# Changing an antibody interface on molybdenum cofactor guanylyltransferase

The target is molybdenum cofactor guanylyltransferase from Pannonibacter: MIIGFIIAGGAGSRMKIGHKPSIPLTELPLISHVAARLQKQVETVIIINNDPGYLPETLKLPVARDFQPGRGGPLIGIITAMLYARENHPECNHLVSIPCDGPFFPETLVERLTAASAPGTPVIAVSDGRRHPLFACWPVSLLPRLQDWVAAGNARVGQFLSECGAAEVDFPLDGDGTDPFFNINTPEDLAEAQRILAARKGAGLRYT

The starting antibody Fv, numbered sequentially along each chain: VH: QITLKESGPTLVKPTQTLTLTCTVSGFSLSDYQVHWIRQPPGKALEWLGVIVSKGLEIYNAAFMSRLTITKDNSKNQVVLTMNNMDPVDTATYYCARSERGKHYFDYWGQGTLVTVSS VL: DIQMTQSPSSLSASVGDRVTITCKASQDIKKKLAWYQQKPGKAPKLLIYDASSRFTGVPDRFSGSGYGTDFTFTISSLQPEDIATYFCQQDLVTLPTFGQGTKLEIK

In silico complex, binder last:
Amino acid sequence: MIIGFIIAGGAGSRMKIGHKPSIPLTELPLISHVAARLQKQVETVIIINNDPGYLPETLKLPVARDFQPGRGGPLIGIITAMLYARENHPECNHLVSIPCDGPFFPETLVERLTAASAPGTPVIAVSDGRRHPLFACWPVSLLPRLQDWVAAGNARVGQFLSECGAAEVDFPLDGDGTDPFFNINTPEDLAEAQRILAARKGAGLRYT
Amino acid sequence: QITLKESGPTLVKPTQTLTLTCTVSGFSLSDYQVHWIRQPPGKALEWLGVIVSKGLEIYNAAFMSRLTITKDNSKNQVVLTMNNMDPVDTATYYCARSERGKHYFDYWGQGTLVTVSS
Amino acid sequence: DIQMTQSPSSLSASVGDRVTITCKASQDIKKKLAWYQQKPGKAPKLLIYDASSRFTGVPDRFSGSGYGTDFTFTISSLQPEDIATYFCQQDLVTLPTFGQGTKLEIK
């Protein structure tokens, strides 16, 4: 069993049009696109979020609060997802993380990350020479190490992944030249994402 | 014997906060999970959420902005708090038990009808 | 979410009849399906879990079958006390979803 989780957090303070998970990418919110795409690849999706007032009410998914609200950072969310898996899906050995701001990730993401997994070794996505540590496969067995890492005052996902000797899986750019791990951080990014989606719908393109 | 019983107000005005208490007996809240589920009149059941352990609360995203679920193992109580009630929230509210790692409900409380009206 | 669709929405049958209710999931849920009986004004009671396993104390006239997306609940010989609404529920994931119910009446 593979569980996917969406790291959904932080206000969209750099975006004038609202909070990032609920920002309309089409007539549907950004997080709804990310969730629908991940749901095609995993048996279940959970959202990690401490600020529920920014989630769309039409989103029919379970939401877990961070186990230590106020600490911040993606490591707390990853720990929360591992606790969820241990308590609710004890046969789950691996989790796949997705940030809420990356709607174009490959349809093969979960398949390829999990195929590269080994006991105790996380796997991260790479494209165009860049590491994408929030698009990752996490062995649930890392939970004690990650808890100790955070308790020691560490907060950086990239440092933890380096300490674990994380494996890397390279993904090609899409057929239209788009980086599949393109993030939406600014209004300009949103406009670009909307243009990409419109072009793909009109062309009927298949992509990975 | 295994029992669950919901208690709290049956009439709430719009915008008020609903607080319901599930009192359990015949099992430990450390061994089983107690969920909150509601049934609007004439409609399907809707799952609201569960508190799994201290620091792990899981909610239906549609309701999470208004929900808090807490538990007190020493009092055998699970408490639902739902803010900003609206007439569409009129429903029978149930607490129901599941085994750890299961998502079906073997024992239910009798339920309490909560009416939200002016 | 995983949508659960029951058929029929209501039915009438005579005492002693064989009754069949179906439930369809919008995606593969393997055997992760439960059936509940709810009498008017009462809480649901668990009848069947894991598609075909009877819960403790459930009479053997109640049975379930299915795997994947298509599931069947059967009452082999309808009794007067079986007047109720029957619901299916997927339990594959933490966010359970329920069928709309089938109201069963005695002729």

Every structure and outcome here comes from computed predictions rather than from measurements.

## Mutant 1: heavy-chain H103L, light-chain V93S and T94V

Q: In the starting design, our first parent, heavy-chain H103 hydrogen-bonds to target N88's backbone. Light-chain V93 rests against target T44, and light-chain T94 hydrogen-bonds to target Y84 and H89. What happens when all three change?

A: The mutant underperforms in silico, so the parent stays. Light-chain V94 meets target T44, I46 and P62, but the other new residues make no lasting contact. The lost interactions may outweigh the gains.

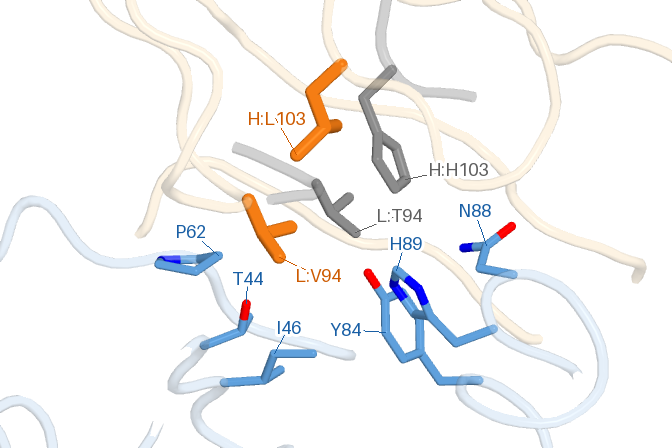
Light-chain T94V and heavy-chain H103L near target Y84, N88 and H89, with old side chains gray, new ones orange and target residues blue. Throughout, dashed lines are the polar contacts of just the one model drawn; the text goes by what most predictions agree on, which may be fewer bonds.

## Mutant 2: heavy-chain E57V, light-chain Q27N and K30E

Q: Heavy-chain E57 holds target R65 through backbone hydrogen bonding and a salt bridge. Light-chain K30 pairs with target E43, which light-chain Q27 grazes. How does altering these charges play out?

A: It is predicted to be strongly deleterious, and no reliable complex emerges. Valine cannot form a salt bridge, and the new glutamate probably repels target E43.

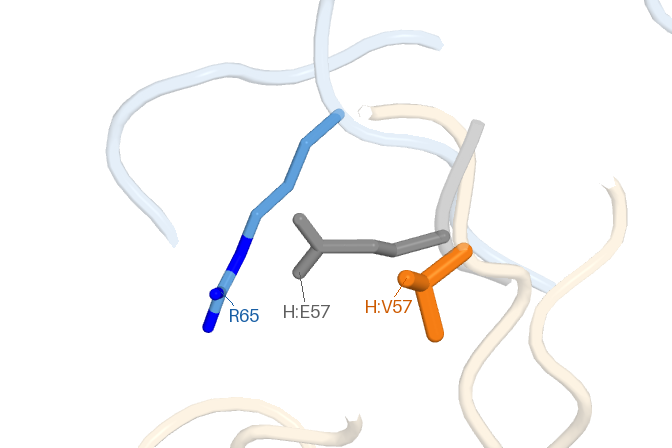
Heavy-chain E57V beside target R65.

## Mutant 3: heavy-chain E57Q and G101M, light-chain L95E

Q: Heavy-chain E57 pairs with target R65, heavy-chain G101 skims target E87, N88 and P90, and light-chain L95 lies against target L61 and P62. What do glutamine, methionine and glutamate bring?

A: Together they are computed to be highly unfavorable, leaving the antibody's placement uncertain. Plausible costs include losing the salt bridge and pressing a charge against a nonpolar patch.

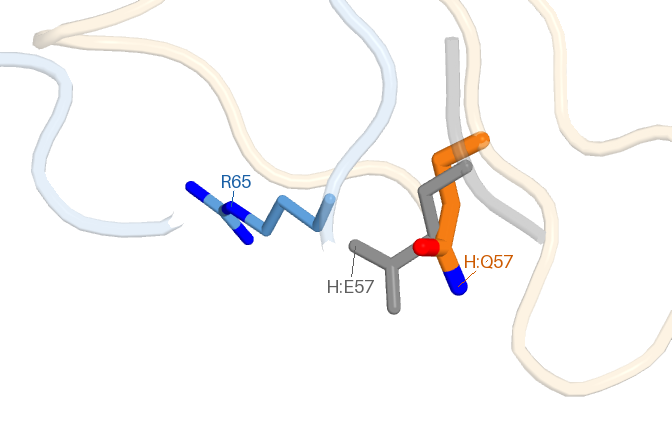
Heavy-chain E57Q beside target R65, overlaid on the parent's pose.

## Mutant 4: heavy-chain Y59F, light-chain K30N and T94N

Q: Heavy-chain Y59 pairs backbones with target V63. Light-chain K30 bridges to target E43, and light-chain T94 bonds to target Y84 and H89. Where do phenylalanine and two asparagines lead?

A: The mutant underperforms badly in silico, with no dependable binding mode. Phenylalanine can keep backbone bonding, so suspicion falls on the light-chain changes.

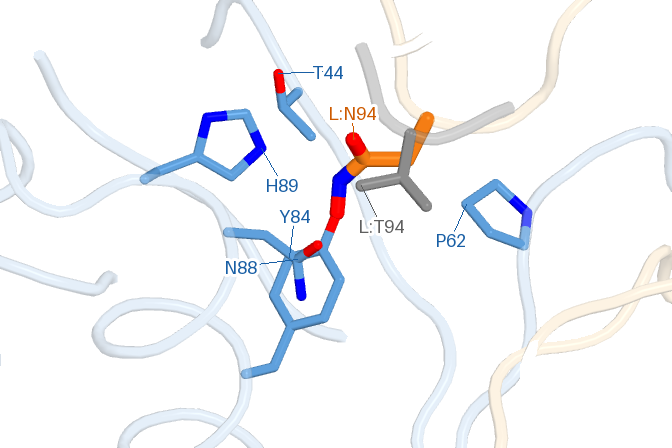
Light-chain T94N among target P62, Y84, N88 and H89.

## Mutant 5: heavy-chain I58Y and G101F

Q: Heavy-chain I58 leans on target Y84, while heavy-chain G101 brushes target E87, N88 and P90. What if both become aromatic?

A: The pair is predicted to be severely deleterious, and the complex is unresolved. Either ring may need more room than its site offers.

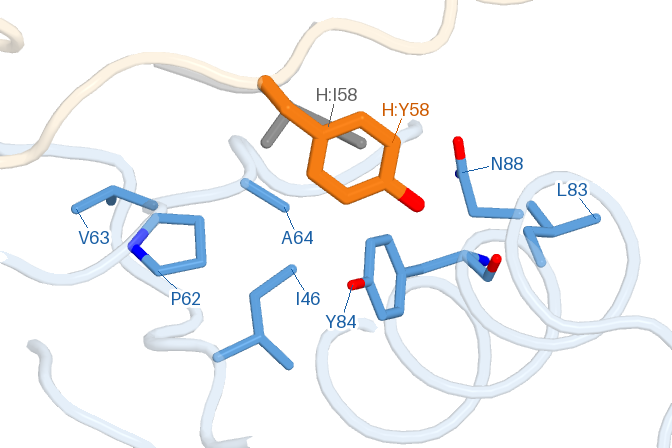
Heavy-chain I58Y near target P62, A64 and Y84, overlaid on the parent's pose.

## Mutant 6: heavy-chain Q33N, V52Y and Y59F

Q: Heavy-chain Q33 grazes target E87 and N88, heavy-chain V52 contacts target E87, and heavy-chain Y59 bonds to target V63's backbone. How do their replacements fare?

A: They are predicted to be neutral and are not kept. Heavy-chain Y52 reaches target Y84 and hydrogen-bonds to target N88, while heavy-chain F59 retains backbone pairing and touches target R65. Packing lost elsewhere, at target H89 and T44, may cancel these gains.

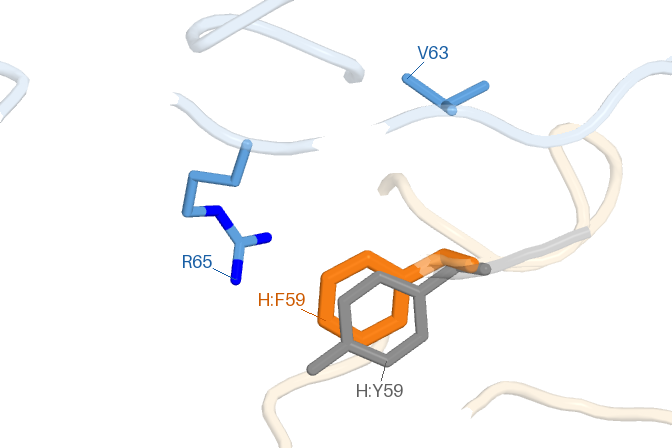
Heavy-chain Y59F with target V63 and R65.

## Mutant 7: heavy-chain Y59D, G101L and H103A

Q: Heavy-chain Y59 pairs with target V63, heavy-chain G101 skirts target E87, and heavy-chain H103 engages target N88 and H89. What follows from aspartate, leucine and alanine?

A: This combination is computed to be very unfavorable. No trustworthy arrangement is available to inspect, but leucine may distort a loop shape that glycine allows, and alanine cannot reproduce histidine's hydrogen bond.

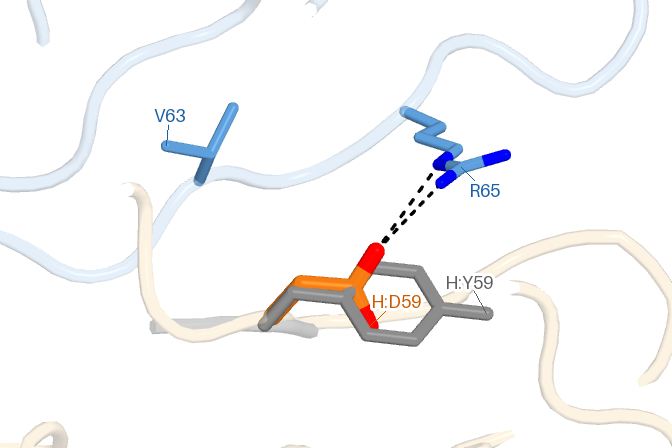
Heavy-chain Y59D with target V63 and R65.

## Mutant 8: heavy-chain V52S, E57F and I58V

Q: Heavy-chain V52, E57 and I58 contact target E87, R65 and Y84, respectively. What does reworking CDR-H2 do?

A: In silico, it underperforms by a wide margin. Heavy-chain S52 hydrogen-bonds to target E87, heavy-chain V58 touches target P62 and Y84, and heavy-chain F57 keeps its backbone bond. However, the salt bridge to target R65 disappears, as does that between heavy-chain R100 and target E87, which may explain the drop.

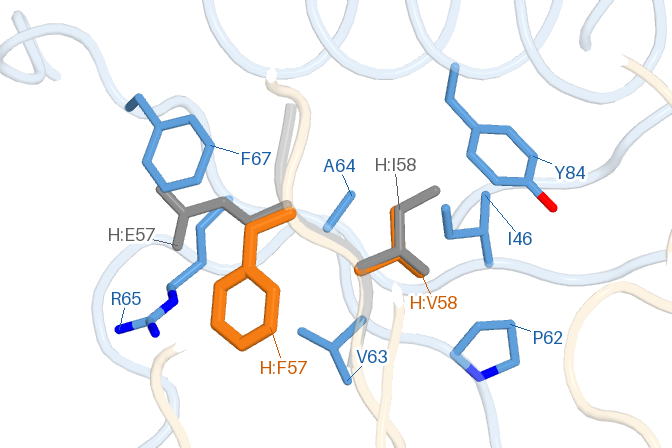
Heavy-chain I58V and E57F near target P62, R65 and Y84.

## Mutant 9: heavy-chain L56Y, Y59V and G101Y

Q: Heavy-chain L56 nestles against the target helix at L83, Y84 and E87. Heavy-chain Y59 pairs with target V63, and heavy-chain G101 skims the helix end. How does this redistribution of bulk fare?

A: It is predicted to be strongly deleterious, with no convincing docked structure. The new tyrosines might crowd the helix, though no single change can be blamed.

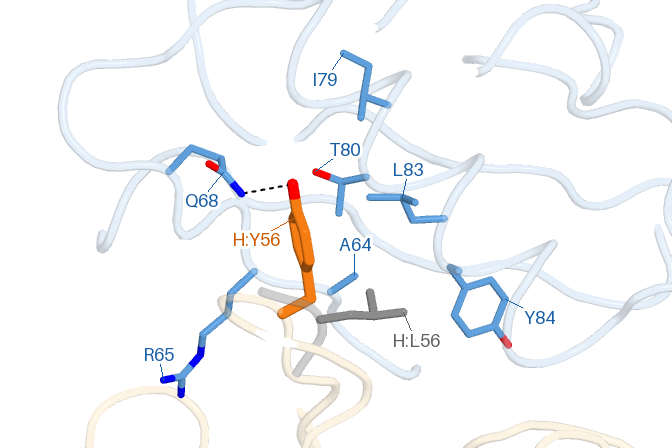
Heavy-chain L56Y near target T80, L83 and Y84.

## Mutant 10: heavy-chain Q33N, light-chain T94I

Q: Heavy-chain Q33 lightly touches target E87 and N88, and light-chain T94 hydrogen-bonds to target Y84 and H89. What comes of a shorter amide and an isoleucine?

A: The mutant outperforms in silico and becomes the parent. Light-chain I94 fits against target P62, Y84 and N88, while heavy-chain N33 only grazes target N88. Nonpolar packing plausibly repays the lost hydrogen bonds, although neither change is tested alone.

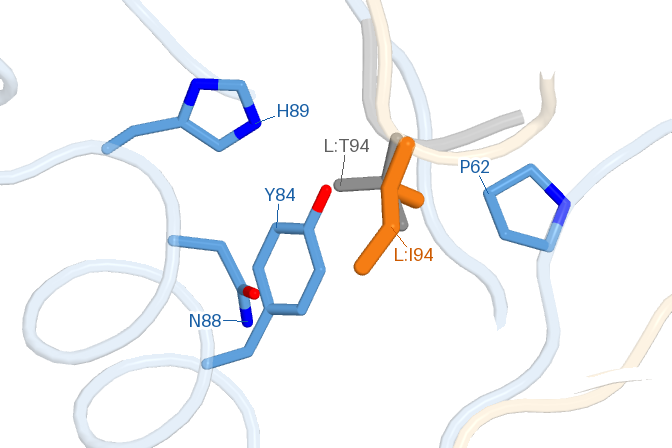
Light-chain T94I among target P62, Y84, N88 and H89.

## Mutant 11: heavy-chain S53G and I58Y, light-chain I94L

Q: Heavy-chain S53 brushes target E87, while heavy-chain I58 and light-chain I94 both contact target P62 and Y84. What happens when their shapes change?

A: The result is computed to be highly unfavorable, with no reliable orientation. Tyrosine and the differently branched leucine may fit this shared patch poorly, and glycine may loosen CDR-H2.

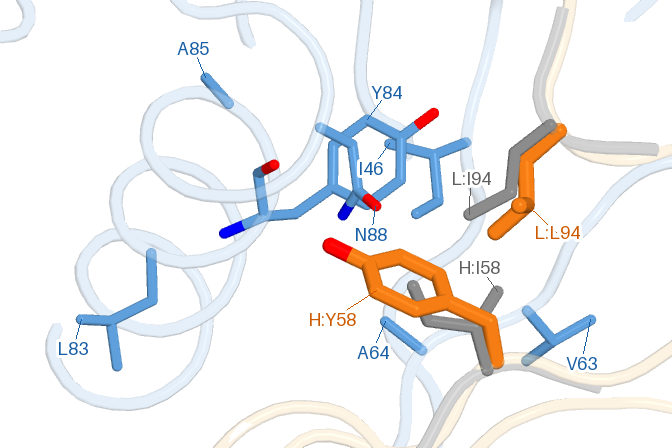
Heavy-chain I58Y and light-chain I94L near target A64, Y84 and N88, overlaid on the parent's pose.

## Mutant 12: heavy-chain V52E and I58V, light-chain D91A

Q: Heavy-chain V52 touches target E87, heavy-chain I58 covers target P62, A64 and Y84, and light-chain D91 has no consistent partner on the target. What do glutamate, valine and alanine do here?

A: They are predicted to be strongly beneficial, and all three enter the parent. Heavy-chain E52 hydrogen-bonds to target N88, and heavy-chain V58 keeps target P62 and A64. The new bond and reduced bulk may help, though the contacts cannot reveal any indirect effect of light-chain D91A.

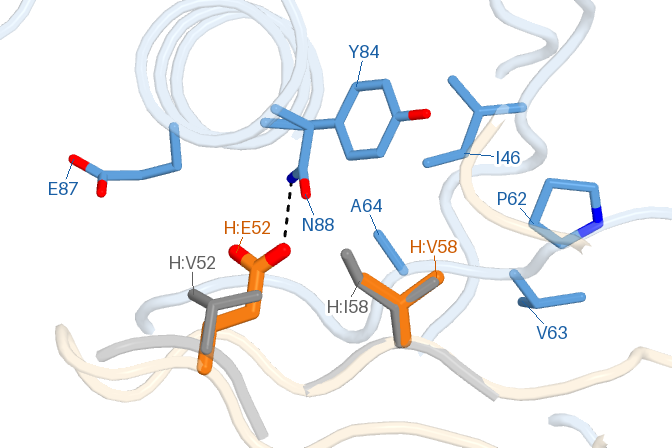
Heavy-chain I58V and V52E near target P62, A64, E87 and N88.

## Mutant 13: heavy-chain V58Y and Y59M

Q: Heavy-chain V58 sits on target P62 and A64, and heavy-chain Y59 pairs with target V63. How do tyrosine and methionine compare?

A: They underperform in silico and are dropped. Heavy-chain Y58 reaches target I46, A64 and Y84, while heavy-chain M59 keeps backbone pairing and touches target R65. Heavy-chain L56 loses target Y84, suggesting that the new ring disturbs neighboring packing.

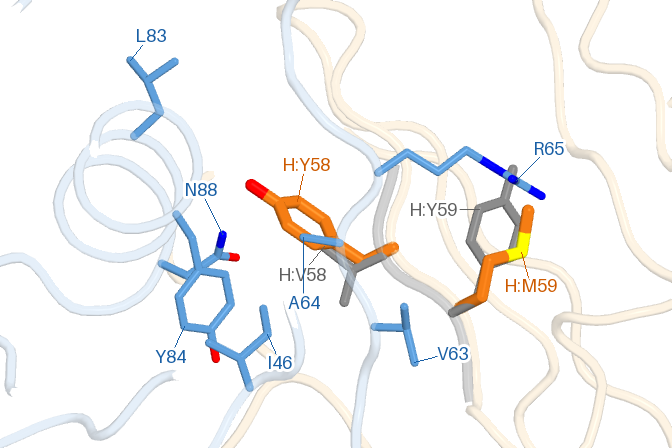
Heavy-chain V58Y and Y59M near target I46, V63, R65 and Y84.

## Mutant 14: heavy-chain E57Q and Y59F, light-chain Q27Y

Q: Heavy-chain E57 forms a salt bridge with target R65, heavy-chain Y59 pairs with target V63, and light-chain Q27 grazes target E43. What is the effect of replacing them?

A: The changes are computed to be unfavorable, so the parent stands. Backbone bonding survives and light-chain Y27 stays peripheral, but the salt bridge is gone. That loss is the likeliest cause, since heavy-chain Y59F also appears in neutral mutant 6.

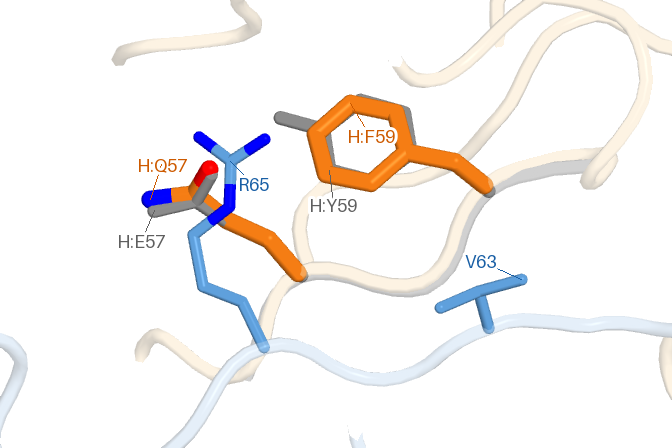
Heavy-chain E57Q and Y59F with target V63 and R65.

## Mutant 15: heavy-chain S98T and H103L, light-chain K31N

Q: Heavy-chain H103 bonds to target N88's backbone and touches target H89. Heavy-chain S98 and light-chain K31 make no lasting target contact. How does this trio of changes fare?

A: It is predicted to be beneficial and is carried forward. Heavy-chain L103 only brushes target N88 and H89, while heavy-chain N33 gains a hydrogen bond to target E87. Heavy-chain E52 also meets that glutamate, despite their like charges. The loops may settle differently, but the contacts give no clear explanation, and heavy-chain H103L also occurs in unfavorable mutant 1.

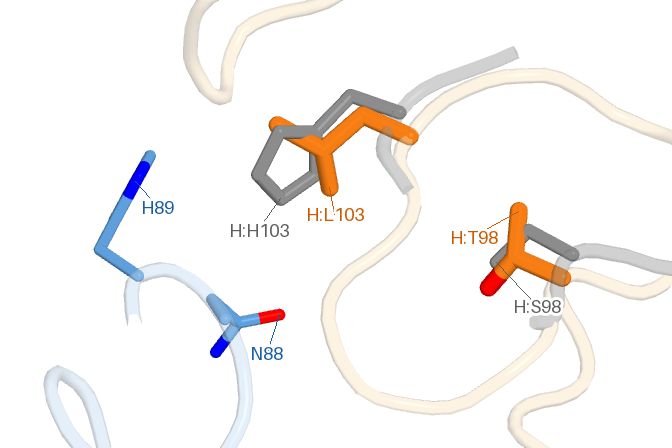
Heavy-chain H103L and S98T with target N88 and H89.

## The resulting design

Mutant 15 is the best overall and far outperforms the start in silico. It carries heavy-chain Q33N, V52E, I58V, S98T and H103L, with light-chain K31N, D91A and T94I.

Its sequence is: VH: QITLKESGPTLVKPTQTLTLTCTVSGFSLSDYNVHWIRQPPGKALEWLGVIESKGLEVYNAAFMSRLTITKDNSKNQVVLTMNNMDPVDTATYYCARTERGKLYFDYWGQGTLVTVSS VL: DIQMTQSPSSLSASVGDRVTITCKASQDIKNKLAWYQQKPGKAPKLLIYDASSRFTGVPDRFSGSGYGTDFTFTISSLQPEDIATYFCQQALVILPTFGQGTKLEIK

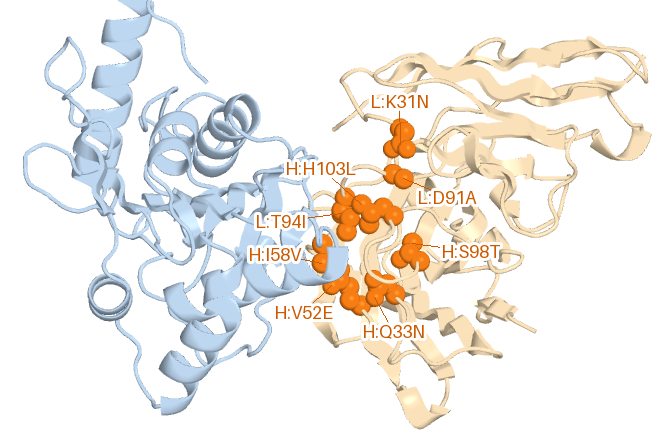
The whole final complex, with the target pale blue, the binder pale orange and side chains differing from the start as orange spheres.

## What does this target want from a binder?

The predictions favor backbone pairing of heavy-chain E57, Y59 and A61 with target R65, V63 and L61. Salt bridges surround this anchor: heavy-chain E57 to target R65, heavy-chain R100 to target E87, and light-chain K30 to target E43.

They also favor aliphatic side chains over target L61, P62, A64 and Y84, supplied by heavy-chain L56 and V58 and light-chain I94 and L95. Shape seems to matter, since mutants with valine or leucine at light-chain 94 underperform. Target E87 and N88 suit hydrogen-bonding partners at heavy-chain 33, 52 and 53.

The predictions argue against losing the charge at heavy-chain 57 or light-chain 30, placing tyrosine at heavy-chain 58, or putting bulk at heavy-chain G101, whose backbone ultimately bonds to target E87. Because every mutant combines changes, each of these preferences remains an inference.